The target is the K Homology domain-containing protein from Aegilops tauschii subsp. strangulata.

Target sequence: VETVQPGTPVRSPANNDAQESHTIGVADEHIGAVVGRAGRNITEIIQQASGTRIKISDRGDFIPGTSDRKVTITGTSEAIQAAEAMIMQRVTASQER

Starting minibinder: PNKFLKRARRLLKMLSDQLAIEDFEDMGEDMYEDILAANGPEAAEKFLKVFEEVLEEKKAKSQ

Structure prediction before any mutation:
């Protein structure tokens, strides 16, 4: 049983009921794989997970205690899940080297 | 052709909001090199002008 609590931070500016944000960490060395040469990979991700907005933090701007850059995905829950899966697929392929 | 440049501008504007400036610049360098190799210096120069316009807009938003 889920309950809605008063005072929840407002991140639904319109009643489009779908805009969420999710932040994942991606090691700086793998950001190139996520972006891809000439942006091919990230472009494909955005096209496939239409309606998402992806924000990648500056070089050197890491999650504290890590060398992971912040990748924030904003969009509907389904779009976020799709984008995250595609991002992690690229990261995993890069790690298996 | 000009269709390619129109689509490139649209893509660049979208990506400029999503990438850190250094990553955006690196991406643009790769795109320039690819266009130069495939389409020659005239096409690459036209792309560069579009890219610089979007880059300046991105820098202005960062102020």
């Amino acid at each position: 049983v889920e309950t809605v609590q008063p005072g929840t931070p407002v991140r639904s500016p319109a009643n489009n009921d779908a805009q969420e944000s999710h932040t994942i960490g991606v090691a700086d060395e793998h950001i190139g794989a996520v972006v891809g040469r000439a942006g091919r990979n990230i472009t494909e991700i955005i096209q496939q997970a239409s309606g998402t907005r992806i924000k990648i933090s500056d070089r050197g701007d890491f999650i504290p205690g890590t060398s992971d850059r912040k990748v924030t995905i904003t969009g509907t829950s389904e779009a976020i899940q799709a984008a995250e899966a595609m991002i992690m697929q690229r990261v995993t392929a890069s790690q298996e080297r | 052709p000009n269709k390619f440049l129109k689509r490139a501008r649209r893509l660049l504007k979208m990506l400029s909001d999503q990438l850190a400036i250094e990553d955006f610049e690196d991406m643009g360098e790769d795109m320039y090199e690819d266009i130069l190799a495939a389409n020659g210096p005239e096409a690459a120069e036209k792309f560069l002008k579009v890219f610089e316009e979007v880059l300046e807009e991105k820098k202005a938003k960062s102020q």

Every structure and every effect on binding described here is computed, not measured in an experiment.

## Mutant 1: D30S

D30, in the binder's second helix, lies against the target's loop residues R37 and A38 and forms a salt bridge with R37. Given D30S, the binder is predicted to bind no differently, so the starting design remains the incumbent, the best design so far. Serine touches both residues without the salt bridge, suggesting that this charge pair is dispensable.

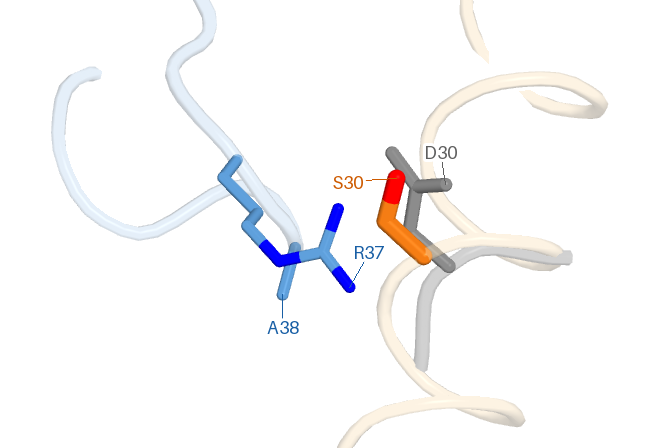
D30S beside target R37 and A38, with the old side chain gray, the new one orange and target residues blue. Only one of the repeated predictions is pictured each time, with dashes for its possible hydrogen bonds; only those that persist from model to model count as bonds in the text.

## Mutant 2: Q18F

Q18, in the binder's first helix, rests on target strand residue I54 and hydrogen-bonds to its backbone. The predicted effect of Q18F is neutral. Phenylalanine loses that bond but adds target I46, keeping a backbone-to-backbone bond with target I56. The extra nonpolar contact may offset the loss.

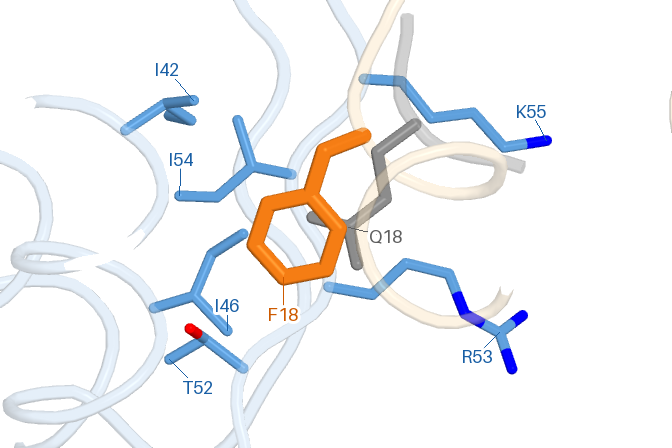
Q18F with target I46, I54 and neighbors.

## Mutant 3: L15W

Binder L15, in the first helix, only grazes the target's helical I42, T43 and I46. Placed in the incumbent, L15W shifts predicted binding unfavorably. Tryptophan contacts all three and hydrogen-bonds to T43, while binder D30 gains a bond to the target's A38 backbone. These gains do not explain the result; perhaps the ring is too bulky.

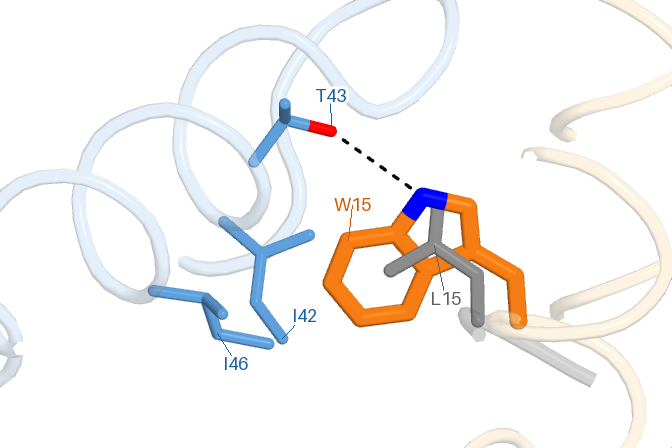
L15W with target I42, T43 and I46.

## Mutant 4: L11H

One turn earlier, binder L11 leans on target T43. For the L11H variant, we'd expect binding on par with the incumbent's. Histidine keeps the contact and adds a hydrogen bond to T43, which may merely replace one with water.

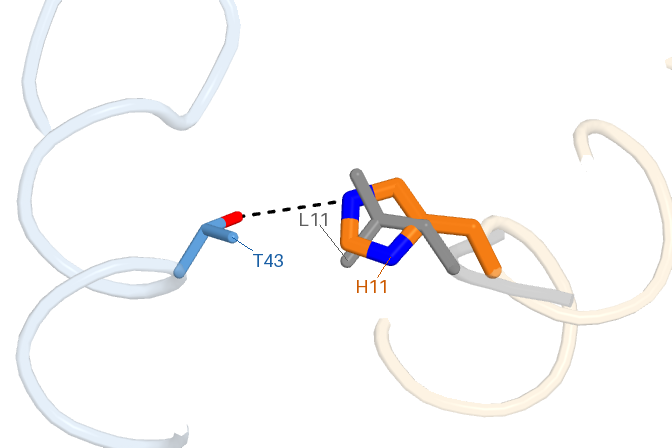
L11H beside target T43.

## Mutant 5: E33R

E33, in the binder's second helix, just brushes target R37. With E33R, the binder is expected to bind much as before. Arginine finds no lasting partner, and can probably point away from the target's positive charge.

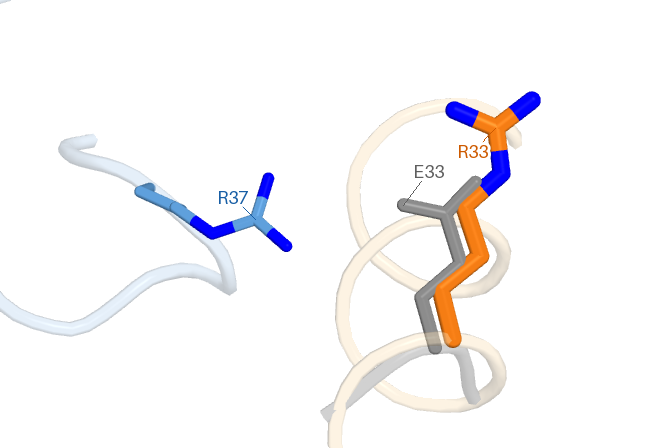
E33R near target R37.

## Mutant 6: Q18Y

Q18Y replaces the binder glutamine that touches target I54 and bonds to its backbone. The computed effect on binding is neutral. Tyrosine contacts target I46, R53 and I54 and retains the backbone link to I56. Like phenylalanine, it seems to trade the I54 hydrogen bond evenly for broader contact.

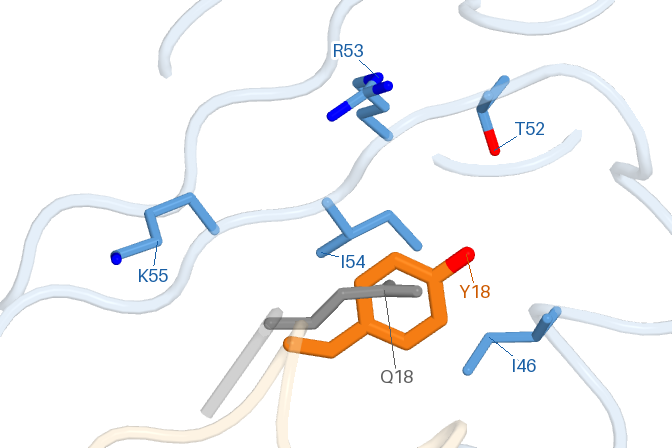
Q18Y with target I46, R53, I54 and neighbors.

## Mutant 7: Q18T

Q18T puts threonine in place of the same glutamine, with its contact and hydrogen bond to target I54. The change shifts predicted binding very favorably, and this mutant becomes the incumbent.

Threonine preserves the bonds to the target's I54 and I56 backbone while nestling against I42, I46 and I54. Its hydroxyl and methyl groups probably let it satisfy the strand and the isoleucines together, where the aromatic rings give up a bond. The gain comes despite binder D34 losing its salt bridge to target R40.

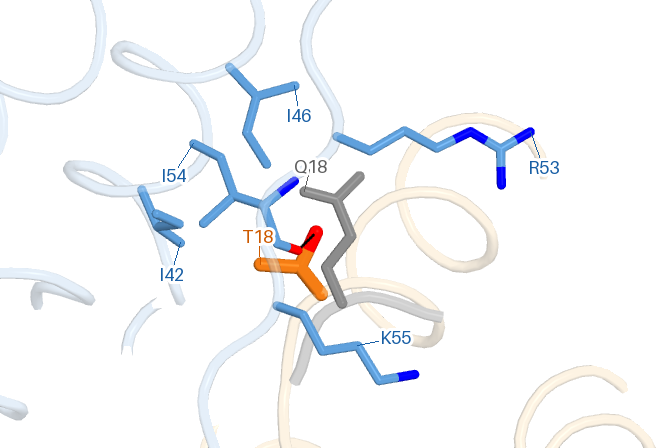
Q18T with target I42, I46, I54 and neighbors.

## Mutant 8: D34W

In the incumbent, D34 of the second helix pairs with target R37. We'd expect D34W to bind more weakly. Tryptophan makes no sustained contact, binder D30 stops resting on target R37 and A38, and binder E33 loses a salt bridge it now makes with R37. Swapping the acid for a large ring apparently loosens this whole patch.

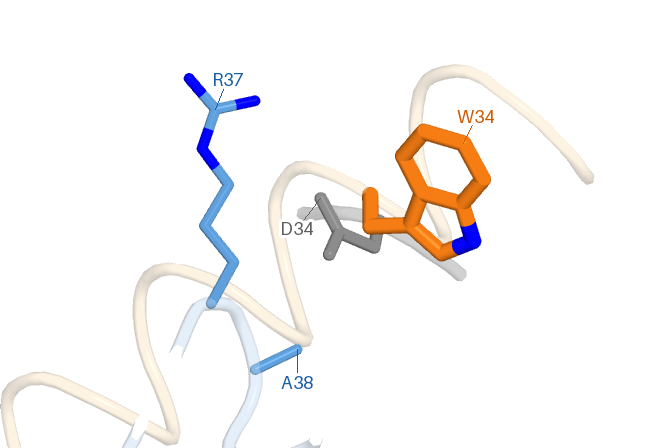
D34W near target R37 and A38.

## Mutant 9: D34E

D34E lengthens the binder acid that pairs with target R37. The mutant is predicted to bind no differently from the incumbent. Glutamate reaches both target R37 and R40, so retaining the charge seems sufficient, and the added salt bridge appears to be worth little.

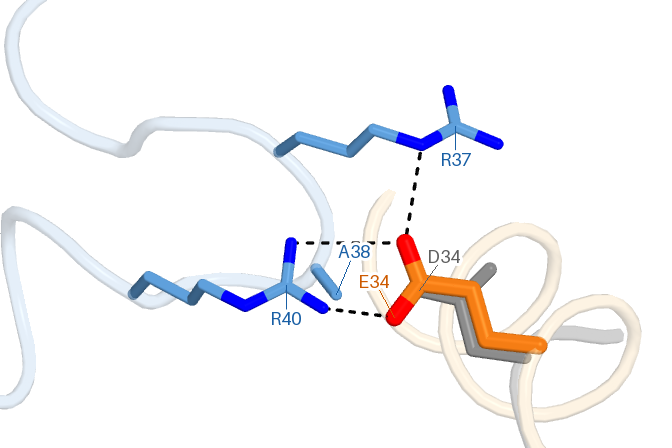
D34E with target R37, A38 and R40.

## Mutant 10: A20I

A20, in the loop between the binder's first two helices, sits against target loop residue D58. The predicted effect of A20I is strongly unfavorable. Isoleucine still touches D58, but binder E22 ends up near that like charge and no longer lies against target R59, while binder D26 loses its R59 salt bridge. The larger side chain probably disturbs how the binder's acids meet this loop.

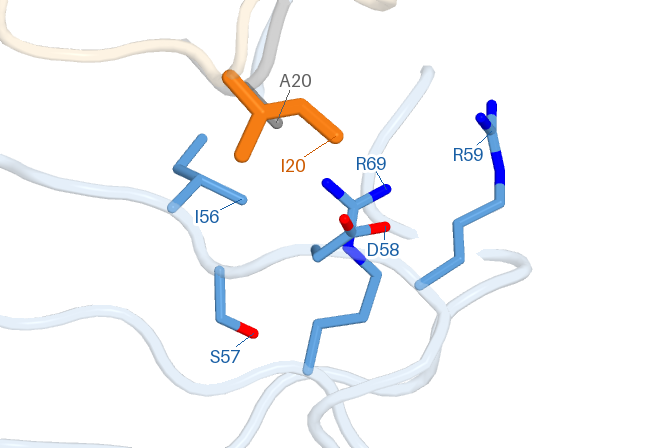
A20I with target D58, R59 and neighbors.

## Mutant 11: L15F

L15F replaces the binder leucine that skims target I42, T43 and I46. In the incumbent, it shifts modelled binding unfavorably. Phenylalanine contacts target G39 and I42, and binder D34 regains target R40, but binder L11 loses T43 and binder T18 loses I42. Taken with tryptophan, this suggests that rings fit poorly against the target helix.

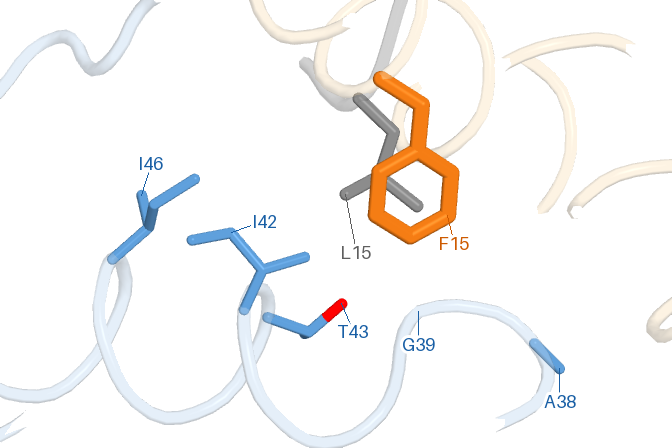
L15F with target G39, I42, T43 and neighbors.

## Mutant 12: A20L

A20L replaces the binder alanine resting on target D58. We'd expect binding far weaker than the incumbent's. Leucine touches target S57 and D58, and binder D34 recovers target R40, but binder E22 again sits close to D58. Both bulky replacements bring these acids together, so crowding and repulsion are plausible causes.

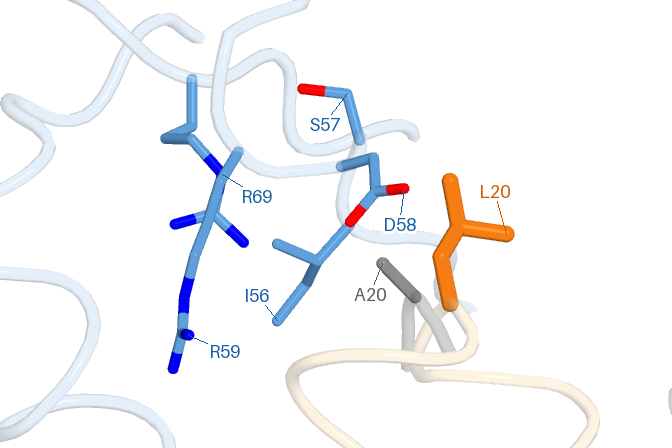
A20L with target S57, D58 and neighbors.

## Mutant 13: L19F

Binder loop residue L19 rests on the target's helical V35. Given L19F, the binder is predicted to bind worse. Phenylalanine reaches target V35, I42 and I56, but its neighbors rearrange. Binder T18 exchanges contact with target I42 for I56, binder M27 leaves target G39, binder E22 slips off target R59, and both E22 and binder D23 approach target D58. The ring seems too large to fit without disturbing them.

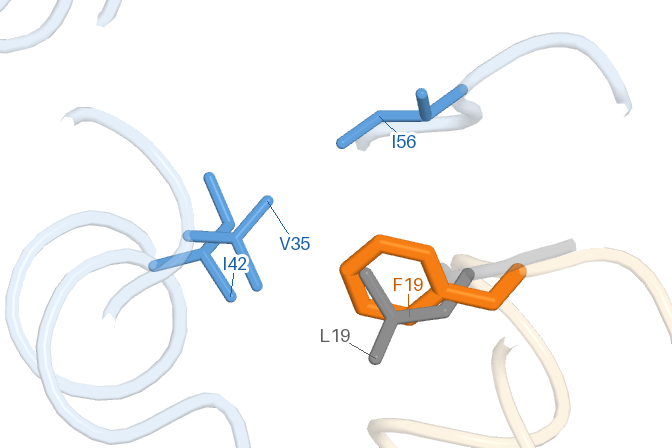
L19F with target V35, I42 and I56.

## Mutant 14: D17L

D17, in the binder's first helix, makes a backbone hydrogen bond with target K55. The predicted effect of D17L is neutral. Leucine only skims target I54 and K55, and binder D34 picks up target R40. The lost bond appears to matter little.

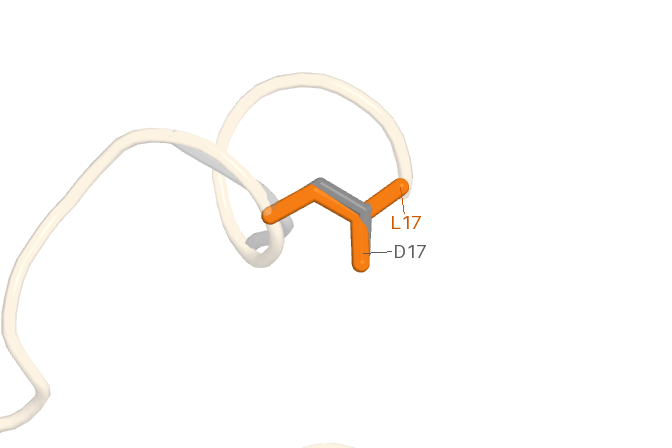
D17L, with no target residue close enough to be drawn.

## Mutant 15: M31K

M31, in the binder's second helix, lies against target A38. M31K leaves computed binding about where it was. Lysine preserves that contact, probably through its long hydrocarbon stem, and hydrogen-bonds to the A38 backbone. Binder D34 gains target R40 while binder M27 loses target G39, so the differences may cancel.

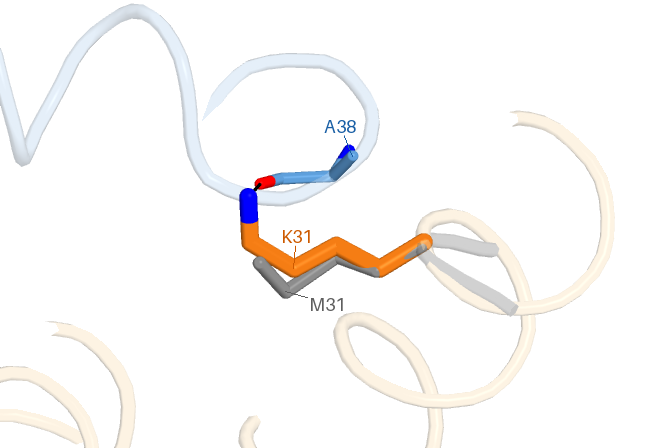
M31K beside target A38.

## Mutant 16: L19V

L19V shortens the binder leucine that touches target V35. We'd expect weaker binding than the incumbent's. Valine loses V35 and only brushes target I56. Binder M27 reaches V35 and binder D34 gains target R40, but binder T18 loses both target I42 and its I54 hydrogen bond, and binder E22 nears target D58. Since larger and smaller residues both fare worse, leucine's shape probably helps position T18.

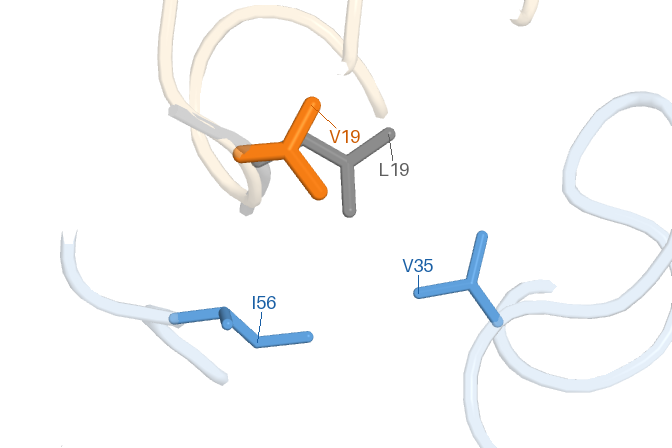
L19V with target V35 and I56.

## Mutant 17: D23Y

D23, in the binder's second helix, forms salt bridges with target R59 and R69. With D23Y, the binder is predicted to bind far worse. Tyrosine lies against target I31 and R69 but cannot replace the charge. Binder D26 also loses target R59, and binder L11 loses target T43. D23 probably anchors the binder at these arginines, though tyrosine's bulk may add to the damage.

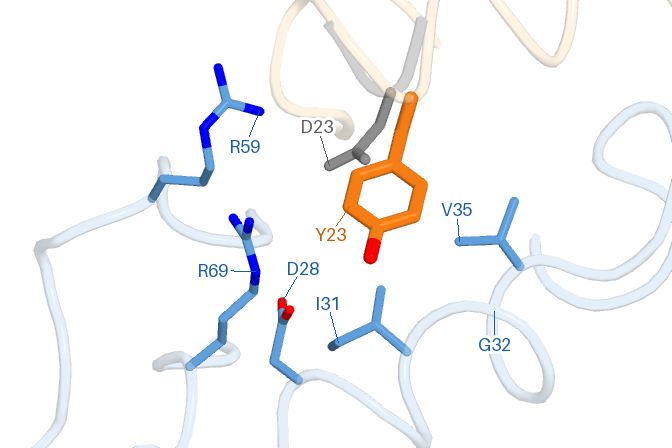
D23Y with target I31, R59, R69 and neighbors.

## Mutant 18: P1S

P1, at the binder's N-terminus, has no persistent contact with the target. The predicted effect of P1S is favorable, and this mutant becomes the incumbent. Serine makes no lasting contact either, so the interface does not explain the gain.

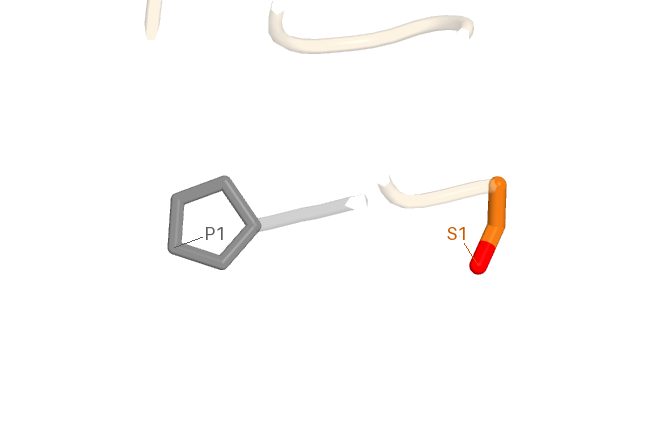
P1S, with the old binder laid onto the new pose and no target residue close enough to be drawn.

## Mutant 19: A20P

A20P puts proline in place of the binder loop alanine that meets target D58. It leaves predicted binding about where it was, and the incumbent stands. Proline touches target I56, S57 and D58 without drawing binder E22 toward D58. Its compact ring presumably fits where isoleucine and leucine protrude.

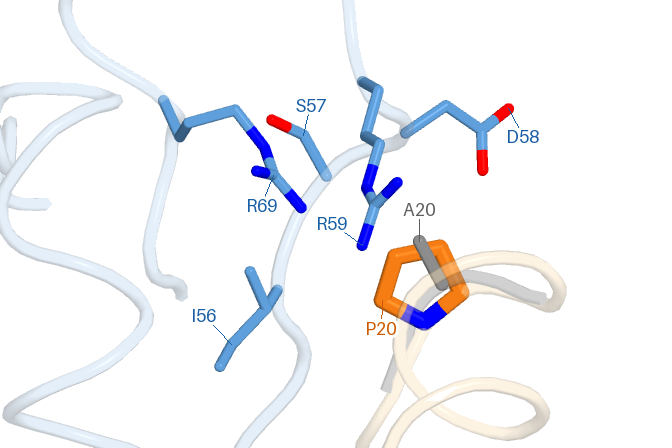
A20P with target I56, S57, D58 and neighbors.

## What the target wants

The best design carries P1S/Q18T. It is predicted to bind far better than the starting design, with a confidently modelled interface.

Final sequence: SNKFLKRARRLLKMLSDTLAIEDFEDMGEDMYEDILAANGPEAAEKFLKVFEEVLEEKKAKSQ

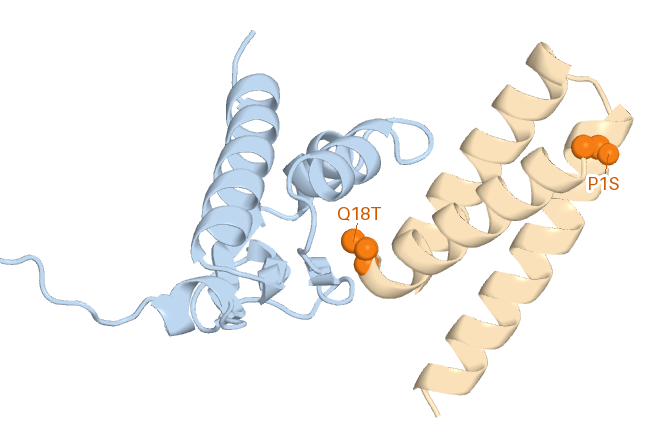
The final complex, with the target pale blue, the binder pale orange and the side chains that differ from the start as orange spheres.

The predictions favor threonine at binder position 18, where a small side chain can hydrogen-bond to the target's strand while touching its I42, I46 and I54. Beside it they favor leucine at 19, against target V35, and a compact alanine or proline at 20, against target D58. Binder L11 and M14 meet the target helix, and M27 and M31 cover target A38, though M14 and M27 are untested.

Toward the target's arginines, the predictions favor acids: aspartate at binder position 23 for R59 and R69, accompanied by the untested D26, and aspartate or glutamate at 34 for R37. Binder positions 11, 17, 30, 31 and 33 tolerate the changes tried, and serine at 1 is favored for no visible reason.

The predictions argue against aromatic rings at binder positions 15, 19, 23 and 34, valine at 19, bulky residues at 20, and changes that draw the binder's acids toward target D58. Extra contacts often bring no predicted gain, so each change is best judged together with what happens to its neighbors.